The starting design is a 63-residue minibinder that lays two helices against a Knr4/Smi1-like domain-containing protein from Deinococcus.

Target: MLEDLNPPLTDQENEFLLAEGIILSDELLQLYRLHNGQAGDACGIFCGYEFIDYWGIFSQRMLAVELSADLTVEELYVQSFEEDKIAEVFLHPGRIAFGGPGGNYLAVDFVPASKGIFGQVINCGRDDQVMYVLADSLGEFLNMYADMLESGAIEVVNDPDLGNRLDSPHHGNLISLFVAWKSKGSAAS

Starting design: MSSSSSSGGRTPEEIRDELIRFFREAFDAALARADGLSPNDRRVLEFNLELVTPIFGPDYLYR

Modelled complex:
């Protein structure tokens, strides 16, 4: 798990992203300067979502640009759960995925709708017809996830075939856990 | 796998604690950020406007 986290993002790797038109925000850069994603053969550290490396970021951006340039792709219906927080675009090239791969993503959203926040964290992708604001910033997302680990809302379990993985024993997936946690945290706090 | 835990491997509790430390470190680094948009984050905002306008048109998402 942590043994499978990559070394920090290098200046050369960030220069590649910049040359390809990808500018990491300060929060994303701070995260990637600790570790540049995880090895692709490990279970994802975000409860099944892999922490994707710089190549994963680039690859997702290229897919988003390709799909957005095809005007007929607007056939894919998606919605923002909270009114006007997330632009209702399937894969918006103005988002930077840090969790993936495979078509479903955790992303930092730099193109929020009128009531959203620049830098909010969302789910989006092929199987996510409803998009949620999981946190108002990447830092907040990471701190909430650490709280979930501390509390046992996310558990590390040993799977005989997959090795160590992260599990949400009381919610169906990470997204529903974040939605529930965000509601309880604001009320209980 | 079925025979026993491997010697020298990390326990689930050790992995959990290491992940918590990593995420808290990343969060603490984010908190050191100054108020408002840094010059770099302003570049991100401006670049996204330039990126999406040719694809979606000037009125699509940012009005």
């Amino acid at each position: 798990m942590l043994e499978d986290l990559n070394p920090p993002l290098t200046d050369q790797e960030n220069e590649f992203l910049l040359a390809e038109g990808i500018i990491l925000s300060d929060e994303l850069l701070q995260l990637y300067r600790l570790h540049n994603g995880q090895a692709g053969d490990a279970c994802g550290i975000f409860c099944g979502y892999e922490f994707i490396d710089y190549w994963g970021i680039f690859s997702q951006r290229m897919l988003a640009v390709e799909l957005s340039a095809d005007l007929t792709v607007e056939e894919l219906y998606v919605q923002s759960f909270e009114e006007d927080k997330i632009a209702e675009v399937f894969l918006h090239p103005g988002r930077i995925a840090f969790g993936g791969p495979g078509g479903n993503y955790l992303a930092v959203d730099f193109v929020p709708a009128s009531k959203g926040i620049f830098g909010q964290v969302i789910n989006c992708g092929r199987d996510d017809q409803v998009m949620y604001v999981l946190a108002d910033s990447l830092g907040e997302f990471l701190n909430m996830y650490a709280d979930m680990l501390e509390s046992g809302a996310i558990e590390v379990v040993n799977d005989p075939d997959l090795g160590n993985r992260l599990d949400s024993p009381h919610h169906g997936n990470l997204i529903s856990l974040f939605v529930a946690w965000k509601s309880k945290g604001s009320a209980a706090s | 796998m079925s025979s026993s835990s491997s010697s020298g491997g990390r326990t689930p509790e050790e992995i959990r604690d290491e992940l918590i430390r990593f995420f808290r470190e990343a969060f603490d680094a984010a908190l050191a950020r100054a108020d408002g948009l840094s010059p770099n984050d302003r570049r991100v905002l401006e670049f996204n406007l330039e990126l999406v306008t040719p694809i979606f048109g000037p009125d699509y998402l940012y009005r």

The binder's first helix sets L19, F22 and F23 against hydrophobic target residues, while its R24 pairs with target D147 and E150. The second helix rests around target I23, F110 and F118. All structures and outcomes here are computed predictions, not measurements.

## Trial 1

How does L19→F/F23→I/D41→L compare with the starting design in affinity? It is predicted to fall short. Originally, binder L19 and F23 share target I45, and binder D41 hydrogen-bonds to the backbone of target D26. The variant cannot be placed reliably, so no single replacement takes the blame. The start remains the running best.

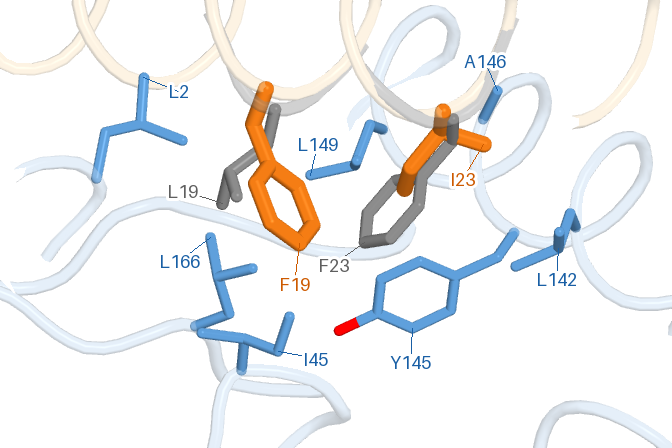
F23→I and L19→F near target I45, Y145 and L166, with old side chains gray, new ones orange and target residues blue. The close-ups each come from a single predicted structure, whose polar contacts are dashed; the text follows the consensus of the predictions, so the two can differ.

## Trial 2

Is I20→V/Y62→D an upgrade? No, more of a predicted sidegrade, and it is not kept. Valine preserves isoleucine's packing against target L149 and E150 and adds A146. Binder position 62 has no stable contact either way.

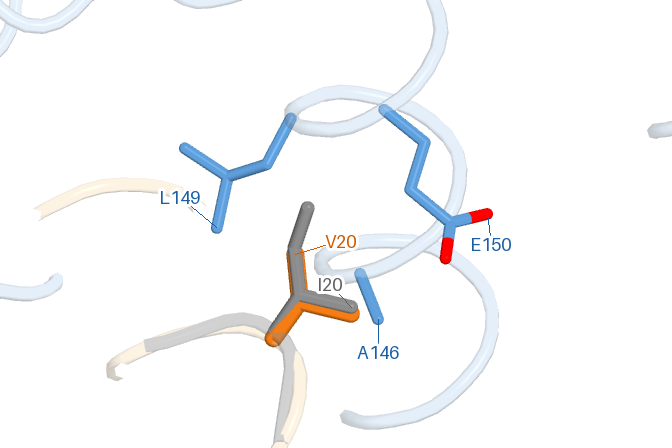
I20→V beside target A146, L149 and E150.

## Trial 3

What should R24→Q/A29→V/V44→E do to target engagement? Weaker engagement is expected, and the variant's placement is uncertain. Glutamine lacks the charge behind binder R24's salt bridges, while glutamate puts a charge where valine meets target I23, F110 and F118. Either could hurt.

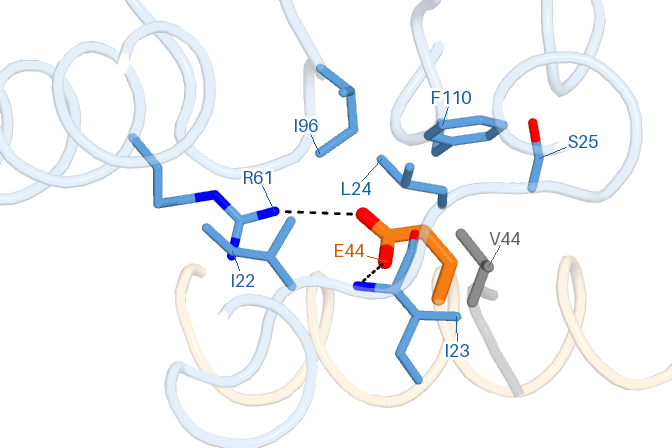
V44→E near target I23, S25 and F110.

## Trial 4

Any binding penalty from F27→Y/N48→Y/F56→Y? None; it is a predicted bonus and becomes the running best. Where binder N48 touches target V111, tyrosine lies against G94, I96 and F110 and hydrogen-bonds to the I23 backbone. A ring with a polar tip plausibly suits this patch. The other tyrosines gain no partners, though no replacement is tested alone.

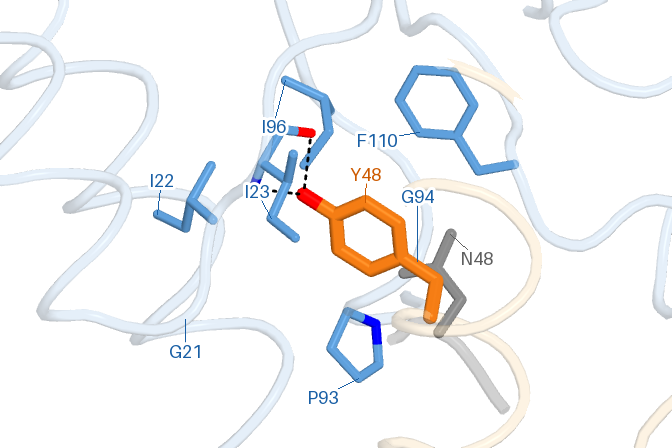
N48→Y among target I23, G94, I96 and F110.

## Trial 5

How does E18→L/I20→V/R24→I compare with the running best? Its predicted affinity falls far short, with no dependable pose. Binder V20 is tolerated in trial 2, so suspicion falls elsewhere, particularly on isoleucine, which cannot reproduce arginine's salt bridges or hydrogen bond to the target N143 side chain.

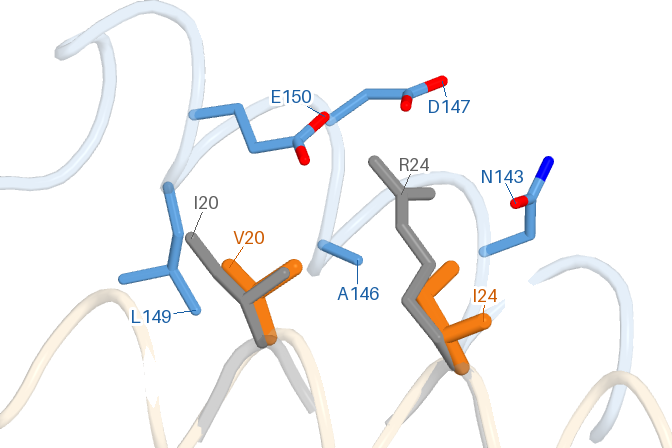
R24→I and I20→V near target N143, D147, L149 and E150.

## Trial 6

Is E18→D/I55→R a step up? No, the prediction is a step sideways, and the running best stays. The shorter aspartate loses target L2, and arginine finds no lasting partner where isoleucine grazes target S68. Neither contact seems essential.

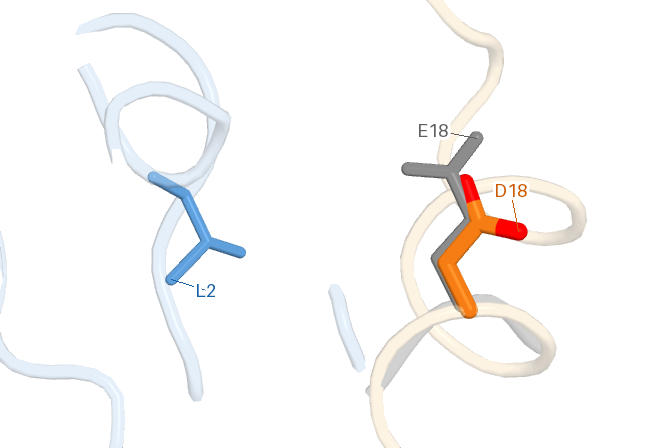
E18→D beside target L2.

## Trial 7

What do you predict for P12→V/A26→F/D41→E? Probably weaker engagement. Phenylalanine reaches target L31, L138 and L142, where alanine makes little contact. However, binder L19 loses target I45, and binder F22 loses target L31 and F51. The added bulk may dislodge its neighbors.

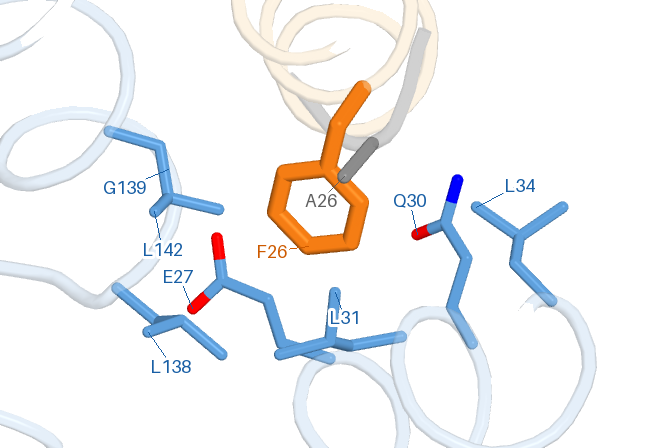
A26→F among target Q30, L31, L138 and L142.

## Trial 8

Does A29→Q/F47→H/Y48→V carry a binding penalty? None is predicted, and no bonus either, so it is set aside. Valine gives up tyrosine's hydrogen bond to target I23 and its packing against I96 and F110. Histidine keeps phenylalanine's contacts and adds a hydrogen bond to the target G21 backbone. Gain and loss may cancel.

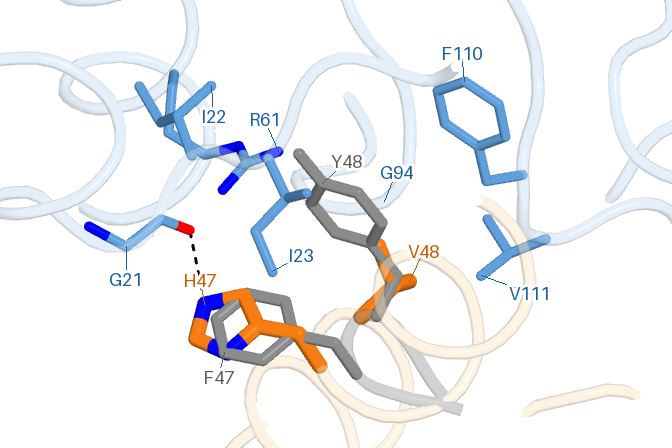
Y48→V and F47→H near target G21, I23, G94 and V111.

## Trial 9

Where does I15→P/L19→E stand against the running best? Far below it in predicted affinity, and without a trustworthy pose. Binder I15 ordinarily meets target V156 and N164, and binder L19 meets target L2, I45 and L166. Proline may disrupt the helix, and glutamate probably suits that oily patch poorly.

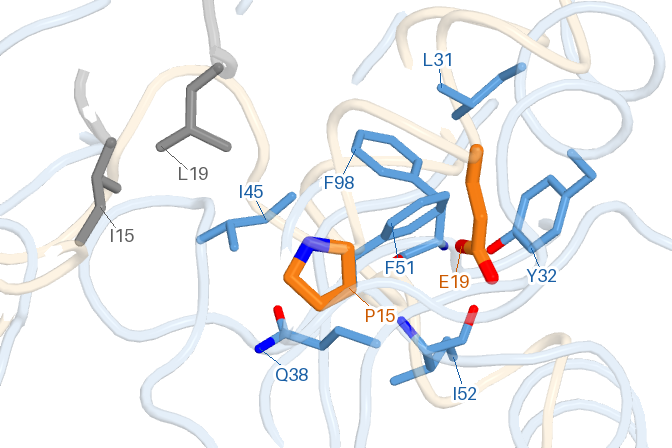
L19→E and I15→P laid onto the earlier design's pose, with target L31, I45 and F51.

## Trial 10

Is F23→Y/E25→L an upgrade? No, a large predicted downgrade, with placement unresolved. Binder F23 nestles among target I45, F46, L142, Y145 and L149, where an added hydroxyl could be costly to bury. Replacing binder E25, which touches target L34, may also contribute.

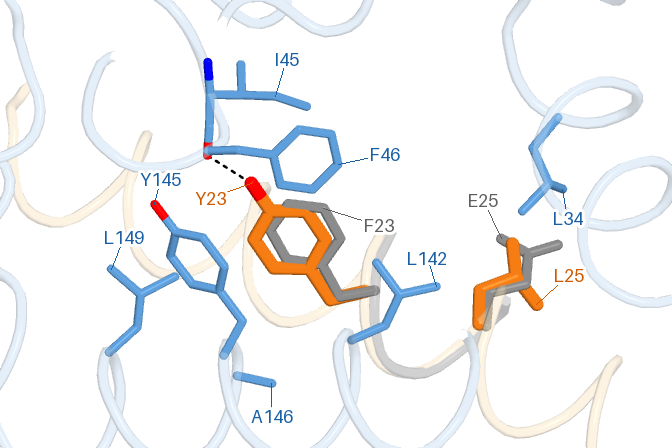
F23→Y and E25→L near target L34, F46, L142 and Y145.

## Trial 11

How should R33→A/L49→R/I55→R affect engagement? Stronger engagement is expected, and all three replacements carry forward. Alanine removes a salt bridge to target D26, binder position 49 still has no regular partner, and binder R55 only brushes target E88 and V89. These contacts do not explain the gain.

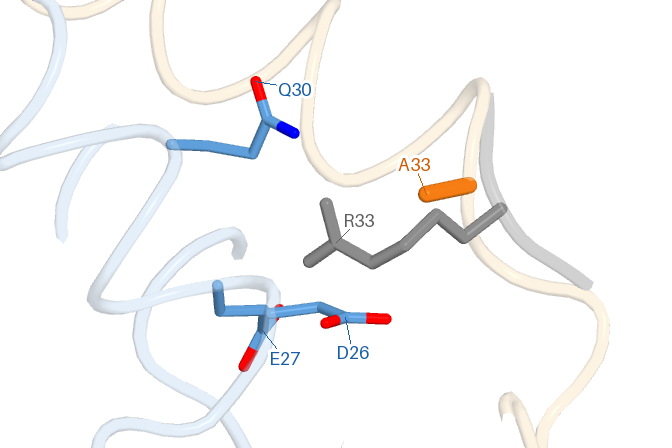
R33→A beside target D26, E27 and Q30.

## Trial 12

Any binding cost from E14→Y/R24→E/P54→L? Yes, a heavy predicted penalty. Glutamate loses arginine's salt bridges and hydrogen bonds and sits close to the like-charged target E150. Binder positions 14 and 54 make no persistent contact before or after, so charge reversal is the likeliest cause.

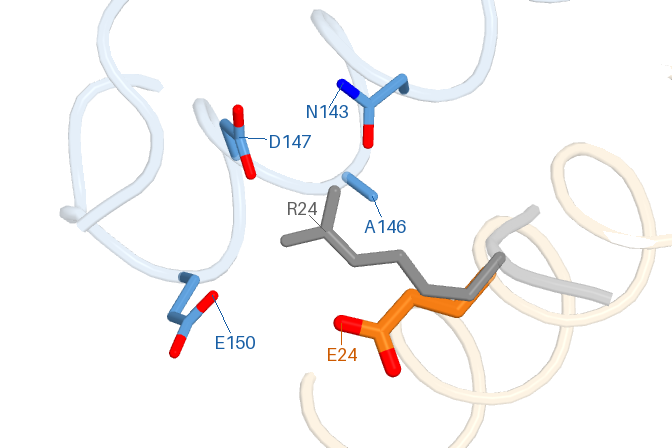
R24→E near target N143, D147 and E150.

## Trial 13

How does A29→L/L51→E compare with the running best? It outperforms it in predicted affinity and takes its place. Leucine keeps alanine's contact with target Q30 and extends to L34. Glutamate loses a backbone hydrogen bond with target H92, while binder Y56 gains target V65 and P93. The extra hydrophobic packing may outweigh that loss.

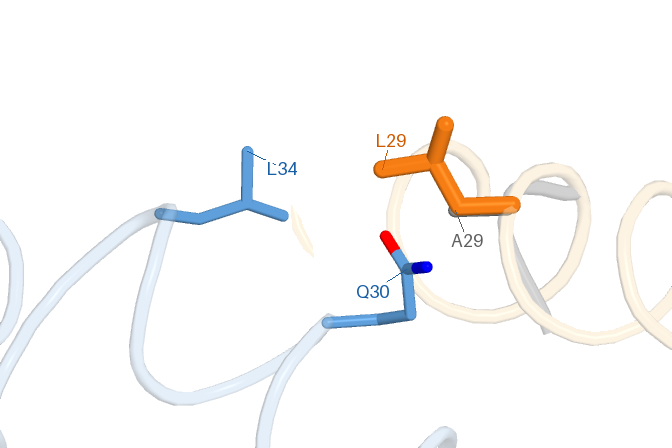
A29→L beside target Q30 and L34.

## Trial 14

Is E18→D/Y27→S/F47→H an upgrade? Yes, a predicted upgrade, and the new running best. Serine adds a hydrogen bond to the backbone of target G139, where tyrosine only packs. Histidine again bonds to target G21, and aspartate now touches target L2. Both of those appear in earlier neutral trials, which hints at serine without isolating it.

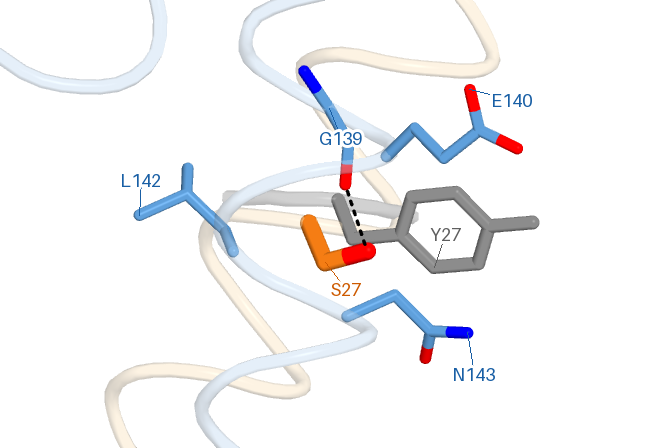
Y27→S near target G139, L142 and N143.

## Trial 15

What does R24→Y/L29→F/N40→L mean for engagement? It is predicted to weaken. Tyrosine hydrogen-bonds to target D147 and E150 but cannot keep the salt bridges. Binder L40 forfeits asparagine's hydrogen bonds to target L24 and D26, while binder F29 retains the same partners. The polar losses probably matter most.

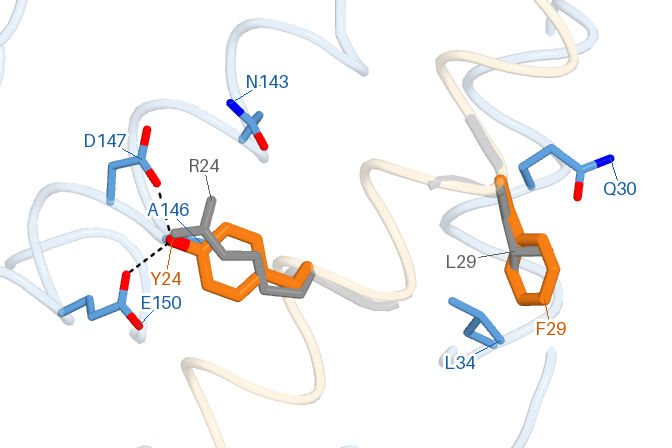
R24→Y and L29→F near target Q30, L34, D147 and E150.

## What the target asks of a binder

The overall best is the trial 14 design, which accumulates the replacements from trials 4, 11, 13 and 14. It is predicted to bind far better than the start, with a confidently modelled interface.

Final design: MSSSSSSGGRTPEEIRDDLIRFFREASDLALAAADGLSPNDRRVLEHYREEVTPRYGPDYLYR

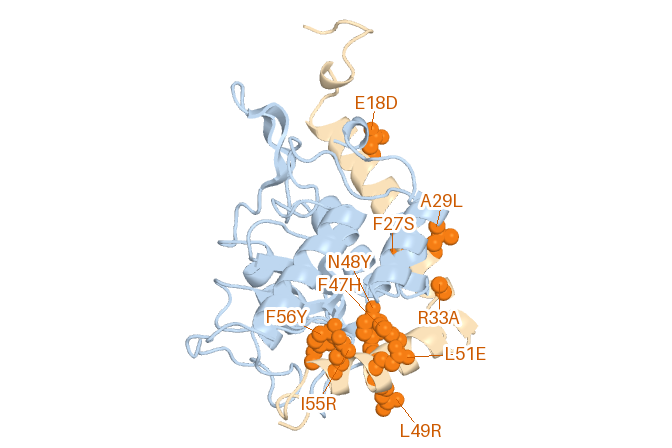
The final complex, with the target pale blue, the binder pale orange and side chains that differ from the start as orange spheres.

On the binder's first helix, the predictions favor hydrophobic I15, L19, F22 and F23, alongside a positive R24 facing target D147 and E150. Every trial that replaces this arginine fares worse, though always with other changes. Binder L29 and S27 belong to improved combinations, adding packing and a backbone-directed hydrogen bond respectively.

On the second helix, they favor keeping polar N40 and nonpolar V44, with H47 and Y48 as rings that both pack and hydrogen-bond to the target backbone.

They argue against charge at binder positions 19 and 44, proline at 15, bulk at 26, and isoleucine or tyrosine at 23. Each warning is an inference from replacements made together.